# Fitting a nanobody to the PpiC domain of PrsA

One phenylalanine stood apart in this binding site, the only residue supplied by a helix among neighbours from strands and loops. It belonged to our target, the PpiC domain of the foldase PrsA from Lactococcus lactis subsp. cremoris.

The target sequence: QPKVTVQHILTSDEDTAKQVISDLAAGKDFAMLAKTDSIDTATKDNGGKISFELNNKTLDATFKDAAYKLKNGDYTQTPVKVTDGYEVIKMIN

The starting binder, a nanobody of 115 residues: QLQLVESGGGLVQAGGSMRLSCAASRNIENLHMGWHRQAPGKQRELVAKIYKGDTYYADSVKGRFTISRDNTKNTVYLQMNSLKVEDTAVYYCAARESPVSPPYWGQGTQVTVSS

Backbone model:
Amino acid sequence: QPKVTVQHILTSDEDTAKQVISDLAAGKDFAMLAKTDSIDTATKDNGGKISFELNNKTLDATFKDAAYKLKNGDYTQTPVKVTDGYEVIKMIN
Amino acid sequence: QLQLVESGGGLVQAGGSMRLSCAASRNIENLHMGWHRQAPGKQRELVAKIYKGDTYYADSVKGRFTISRDNTKNTVYLQMNSLKVEDTAVYYCAARESPVSPPYWGQGTQVTVSS
């Protein structure tokens, strides 16, 4: 079963997510930004990593649409509004 | 399928305390549980969440609200102390199977804080 692995950072407000994107553009490490800025306590200390099957049916549609547009190594260029706040997503593989 | 039923809301004077409960229809040990609220004319906002031993609180409630859970009762609690008029909202329980799954929602319970 093919798997998708992303890194994600969930923030409580849009401005923080924009700052994360700016920091990524400046070359800062995604994993360190996840540790400092993410409010997803389940993944923040593991680089924001999450894996799921390619055809996962329980994935949030907004998250899925944003993640699946990314090439490997790319990250979202604008915050993605989700239920708990704003996502910054990087495709790993 | 998962059902969530909130209880414990009502009218309280500013400075008072209130405890909300959320009873789940199945075991919550591996679920990401949370509370959101929606004040009149505002968007629903995350208040607190808990996953196993890890908790998060919005800045507006940190130090005043405590989320906890009892896995044996499949229940999540929100203890609200030092309540303010701006805490007035419908409070919703949420459960997710993963950090990136859509939530299951309860019906909500009204909390009204009078001055």

Every structure and outcome here came from computation, with nothing measured at the bench. I'll number residues sequentially along each chain, without an antibody numbering scheme.

At the start, the binder's CDR3 loop lay against that phenylalanine, Phe63, while CDR2 met the target loop around Ile39 and framework residues faced target Thr83 and Asp84. Each round made one change to the best design so far, which I'll call the parent.

## Round 1: Asn30→Asp

We began in CDR1, where Asn30 had no lasting contact with the target. For Asn30→Asp, predicted binding was steady, and the parent stayed. The aspartate found no partner either, so its charge probably lay too far away to matter.

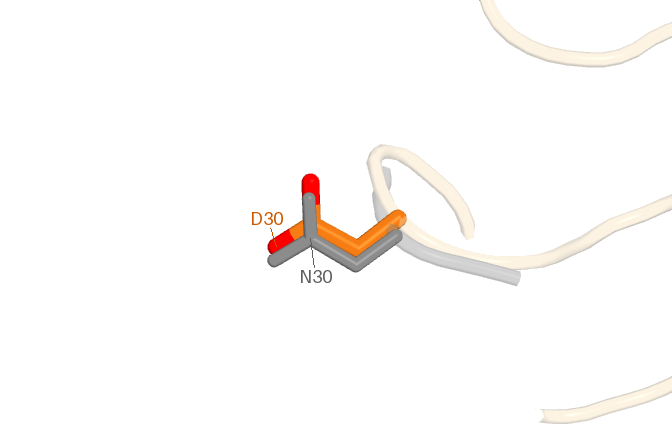
Asn30→Asp, with the old side chain gray and the new one orange; target residues, blue in these close-ups, are too distant to appear here. These views use one predicted model apiece and draw its polar contacts as dashes; some don't hold up in repeat predictions, and the text doesn't count them.

## Round 2: Val100→Lys

In CDR3, Val100 nestled against target Ile50, Leu59 and Phe63, and its backbone hydrogen-bonded to that of Asp60. The computed verdict on Val100→Lys was a large setback. No reliable bound arrangement emerged, but burying a charge among those hydrophobic residues would plausibly be costly.

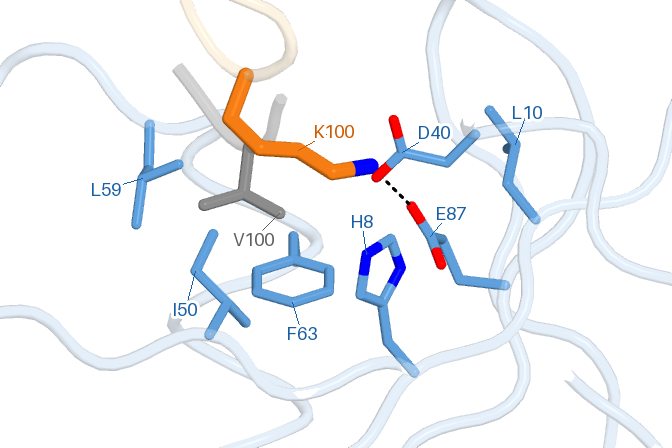
Val100→Lys among target residues including Ile50, Leu59 and Phe63.

## Round 3: Arg96→Leu

Arg96, also in CDR3, formed a salt bridge with target Asp84. With Arg96→Leu on the binder, predicted binding went down against the parent. Leucine made no persistent contact, and although binder Pro103 settled onto target Thr83, binder Ser101 lost its hydrogen bond to the target's Thr58 backbone. The missing charge pair was the likeliest cause.

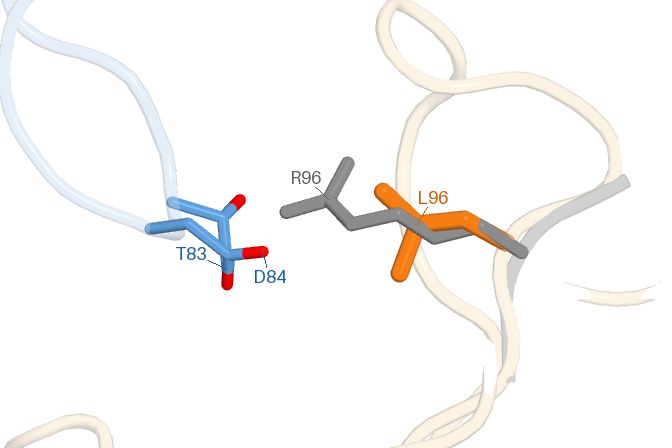
Arg96→Leu beside target Thr83 and Asp84.

## Round 4: Val100→Thr

Val100→Thr kept the shape of the side chain touching target Ile50, Leu59 and Phe63, but swapped a methyl for a hydroxyl. If this change was made, binding was expected to be far poorer. Threonine retained Ile50, Phe63 and the backbone bond to target Asp60 but lost Leu59, while binder Pro99 slipped off Ile50. Even modest polarity seemed unwelcome here.

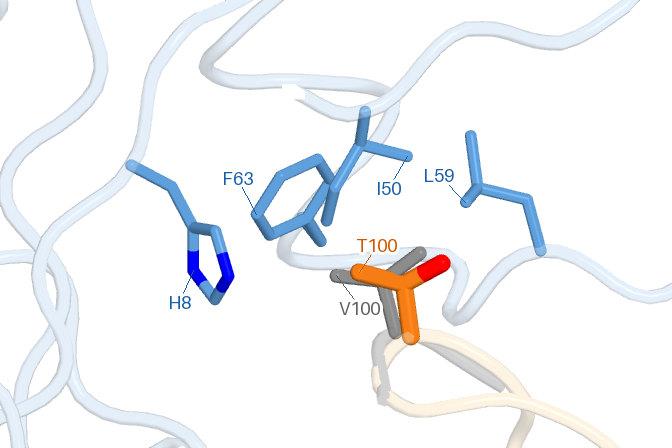
Val100→Thr with target His8, Ile50, Leu59 and Phe63.

## Round 5: Tyr56→Asn

Over in CDR2, Tyr56 rested on target Ile39. The binder bearing Tyr56→Asn was predicted to stick far worse than the parent. It could not be placed on the target with confidence, so I can only infer that a small amide was no substitute for a broad ring covering isoleucine.

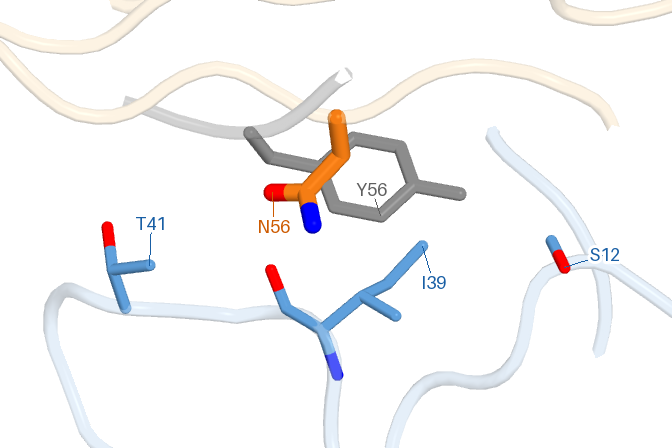
Tyr56→Asn near target Ser12, Ile39 and Thr41.

## Round 6: Pro103→Asp

Pro103 in CDR3 only grazed target Thr83. For Pro103→Asp, predicted binding was much lower, and the model gave no dependable complex. So faint a contact hardly explained the drop. Perhaps proline braced the loop, or the new negative charge was repelled by target Asp84.

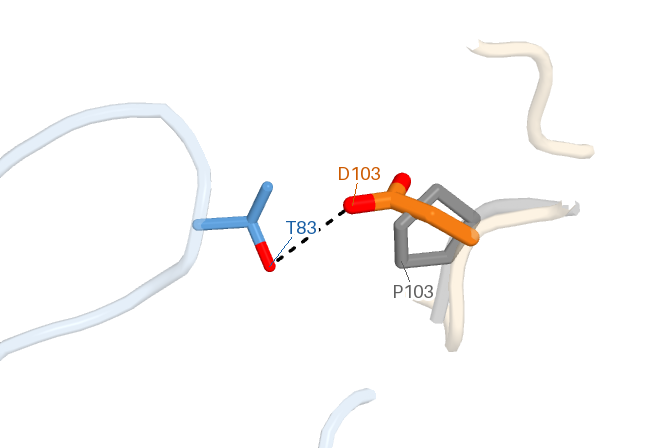
Pro103→Asp next to target Thr83.

## Round 7: Thr55→Asn

Thr55 in CDR2 just brushed target Thr41. In sum, Thr55→Asn was computed to be a neutral change, and the starting design remained the parent. Asparagine brushed Thr41 just as lightly, suggesting that neither polar side chain contributed much.

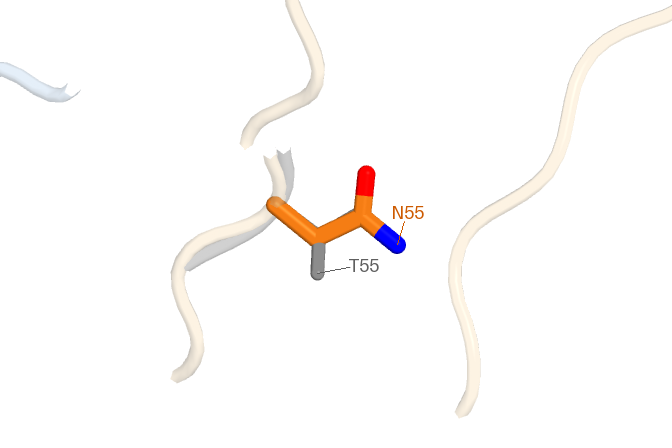
Thr55→Asn, with no target residue near enough to draw.

## Round 8: Arg96→Lys

Arg96→Lys put a different positive group at the CDR3 salt bridge to target Asp84. With it on the binder, predicted binding went up, and this design became the parent.

Lysine kept the bridge. Binder His36 and Pro103 both gained packing against target Thr83, while binder Lys49 gave up its own bridge to Asp84. Recall the leucine: together, the two results suggested that the charge mattered, and that a slimmer side chain carrying it let the neighbours settle closer.

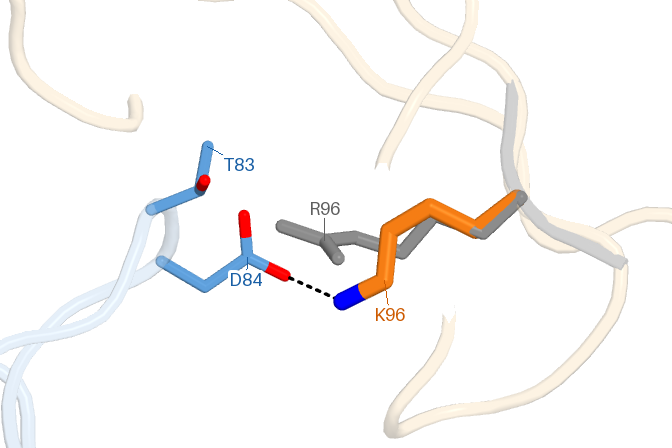
Arg96→Lys beside target Thr83 and Asp84.

## Round 9: Val100→Tyr

On the new parent, Val100→Tyr placed a ring where valine met target Ile50, Leu59 and Phe63. With this change, binding was expected to be much poorer. Tyrosine kept those partners and the backbone bond to target Asp60, but binder Pro99 lost touch with Ile50. The extra bulk may have wedged the loop outward.

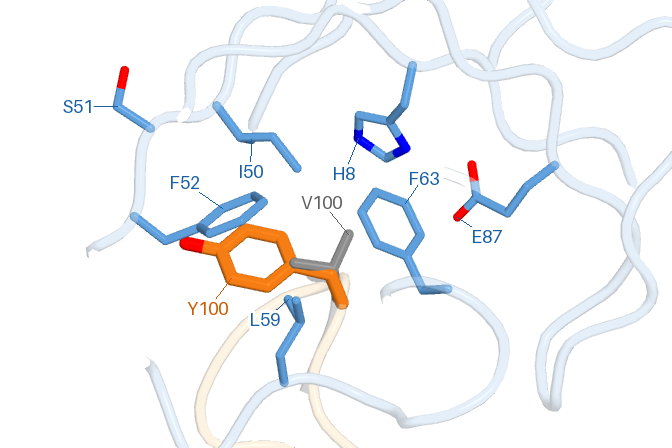
Val100→Tyr among target residues including Ile50, Phe52, Leu59 and Phe63.

## Round 10: Glu97→Asp

Glu97 sat in CDR3 without a stable target contact. The binder bearing Glu97→Asp was predicted to stick about as well as the parent, which was retained. The shorter acid also went unpartnered, so its length apparently mattered little.

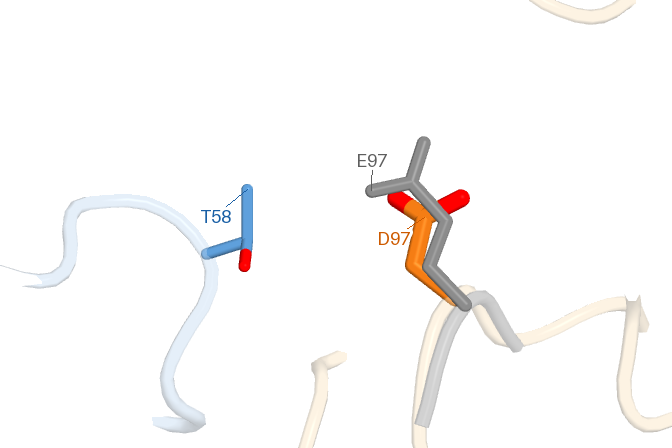
Glu97→Asp with target Thr58.

## Round 11: Pro102→Arg

Further along CDR3, Pro102 leaned on target Leu59 and Asp60. For Pro102→Arg, predicted binding was higher, and the change was carried forward alongside Lys96.

Arginine traded that packing for a backbone-to-backbone hydrogen bond with target Thr58, and binder His36 gained packing against target Asp84. Proline lacks an amide hydrogen and restricts the chain, so replacing it may have freed the backbone to make this bond. A positive charge near target Asp60 might also have helped, though no salt bridge appeared.

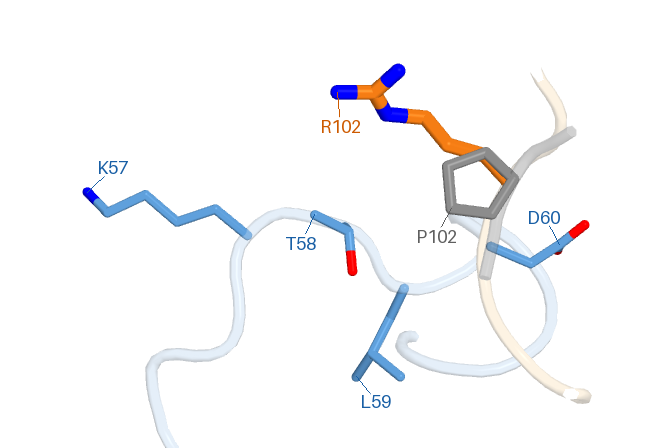
Pro102→Arg along target Lys57, Thr58, Leu59 and Asp60.

## Round 12: Arg102→Lys

Arg102 now held target Thr58 through its backbone. The prediction for Arg102→Lys came out neutral, so arginine stayed. Lysine preserved the bond and also lay against Thr58, while binder Val100 lost contact with target Leu59. That fitted a benefit from the backbone or the shared charge, with no special need for arginine.

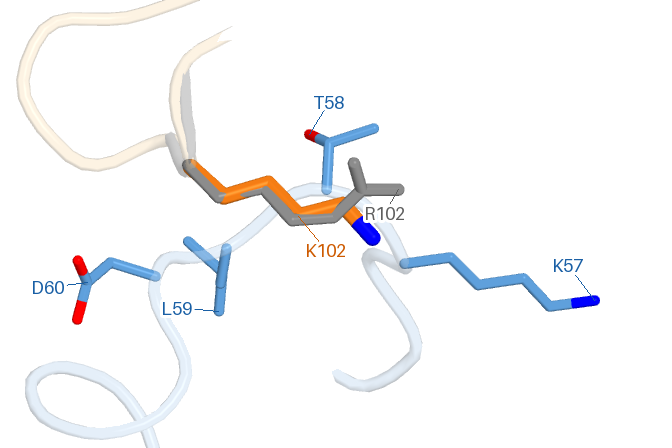
Arg102→Lys along target Lys57, Thr58, Leu59 and Asp60.

## Round 13: Val100→Met

Val100→Met offered valine's target partners, Ile50, Leu59 and Phe63, a longer, flexible, nonpolar side chain. With it on the binder, modelled binding fell far below the parent's. Yet methionine kept all of valine's contacts and added target His8, so the contacts did not explain the loss. Crowding, or the cost of ordering a flexible chain, was a possibility.

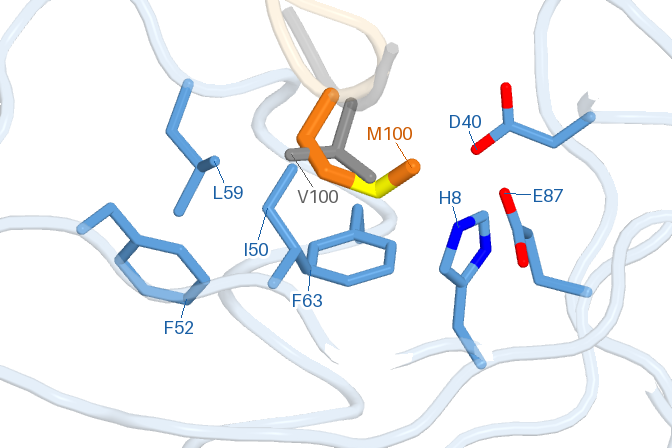
Val100→Met among target residues including His8, Ile50, Leu59 and Phe63.

## Round 14: Pro99→Val

Next door in CDR3, Pro99 touched target Asp40 and Ile50. If Pro99→Val was made, binding was expected to be poorer. Valine reached Asp40 but not Ile50, suggesting that the proline ring supplied a shape or stiffness that hydrophobicity alone could not.

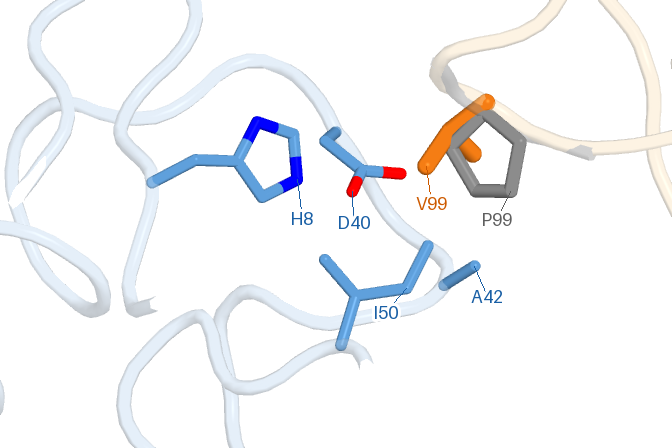
Pro99→Val with target His8, Asp40, Ala42 and Ile50.

## Round 15: Ser101→His

Ser101 in CDR3 sat against target Thr58 and hydrogen-bonded to it. The binder bearing Ser101→His was predicted to stick worse than the parent. Histidine maintained both interactions, but binder Val100 came away from target Leu59. The ring may have nudged the loop, although the same contact had vanished harmlessly in round 12 and was probably not the whole story.

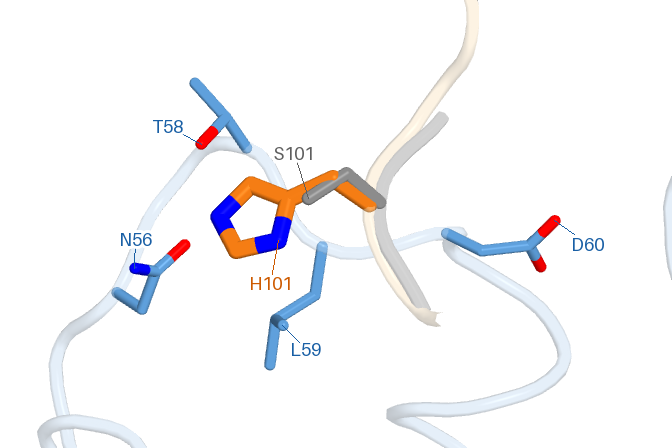
Ser101→His near target Asn56, Thr58, Leu59 and Asp60.

## Round 16: Asp54→Gln

Back in CDR2, Asp54 lay against target Thr41. For Asp54→Gln, computed binding held steady, and the change was not kept. Glutamine still touched Thr41 and added a hydrogen bond to its backbone, while binder His36 lost its packing against target Asp84. Gain and loss may have cancelled, or the new bond merely replaced one to water.

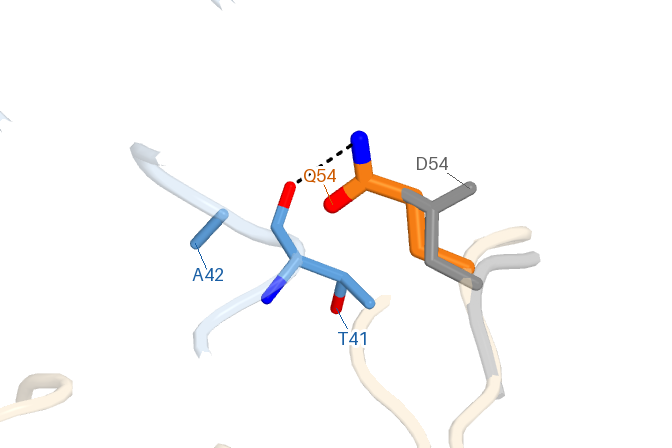
Asp54→Gln beside target Thr41 and Ala42.

## Round 17: Ser101→Asn

Ser101→Asn put an amide where serine touched and hydrogen-bonded to target Thr58. The computed verdict was a neutral change, leaving the parent in place. Asparagine reproduced both interactions with nothing lost elsewhere, perhaps because it needed less room than histidine.

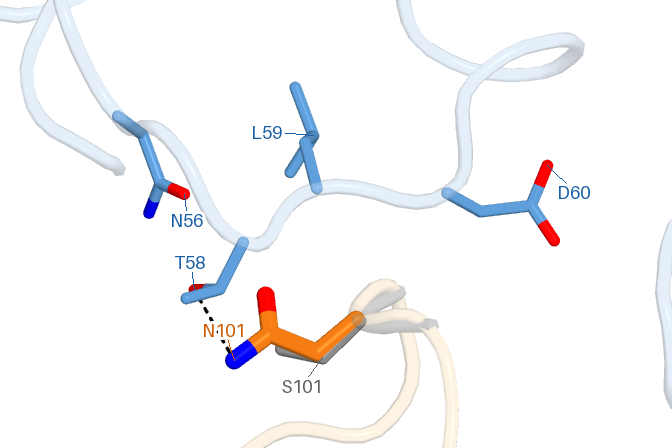
Ser101→Asn near target Asn56, Thr58, Leu59 and Asp60.

## Round 18: Val100→Phe

Val100→Phe brought a wholly nonpolar ring to valine's place against target Ile50, Leu59 and Phe63. With it on the binder, predicted binding dropped sharply against the parent. Those contacts and the backbone bond to target Asp60 survived, but binder Pro99 lost Ile50, as it had with tyrosine. That pointed to bulk as the problem both rings shared.

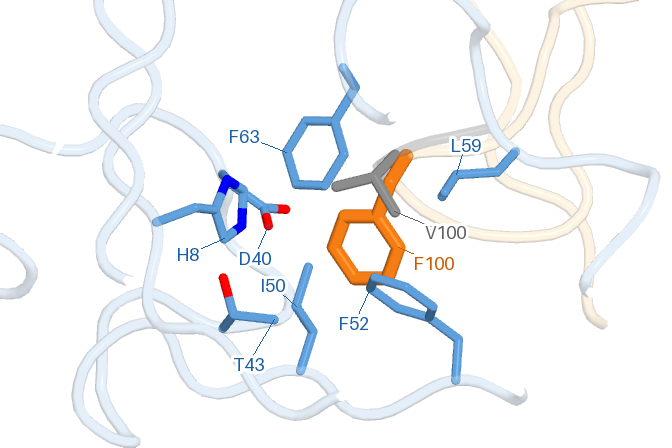
Val100→Phe among target residues including Ile50, Phe52, Leu59 and Phe63.

## What this target wanted

The best design was the one from round 11, carrying Arg96→Lys and Pro102→Arg. It was predicted to bind far better than the start, with a confidently modelled interface.

Its sequence: QLQLVESGGGLVQAGGSMRLSCAASRNIENLHMGWHRQAPGKQRELVAKIYKGDTYYADSVKGRFTISRDNTKNTVYLQMNSLKVEDTAVYYCAAKESPVSRPYWGQGTQVTVSS

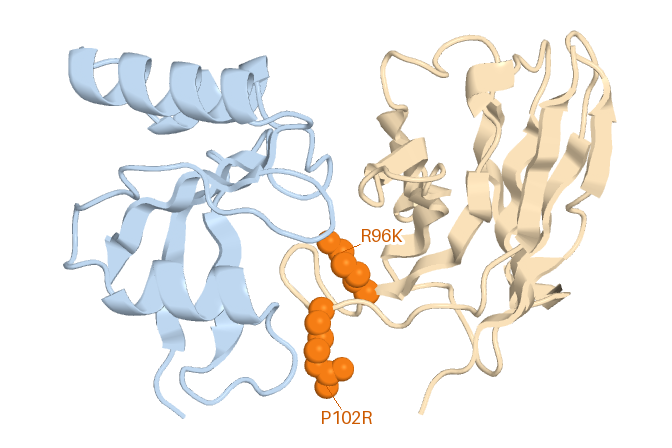
The final complex, with the target pale blue, the binder pale orange, and the side chains from Arg96→Lys and Pro102→Arg as orange spheres.

So what should you take away? Above all, the predictions favored a compact, nonpolar valine at binder position 100, seated against target Ile50, Leu59 and Phe63 with its backbone bonded to Asp60. Around it, they favored proline at 99, a small polar residue at 101, and arginine or lysine over proline at 102, where the backbone paired with target Thr58.

Facing target Asp84, they favored a positive charge at binder position 96, with lysine ahead of arginine. Binder Pro103 and the framework's His36, Leu46 and Trp105 lined the same target loop, though the framework was never varied. At target Ile39, they favored the ring of binder Tyr56, with binder Lys49 bonding to the target backbone. Binder positions 30, 54, 55 and 97 each tolerated the one polar change tried.

The predictions argued against charge, polarity or extra size at binder position 100, leucine at 96, histidine at 101, and giving up Tyr56, Pro99 or Pro103 for the residues tried. Added contacts did not by themselves improve predicted binding; a side chain that fitted its space seemed to count for more.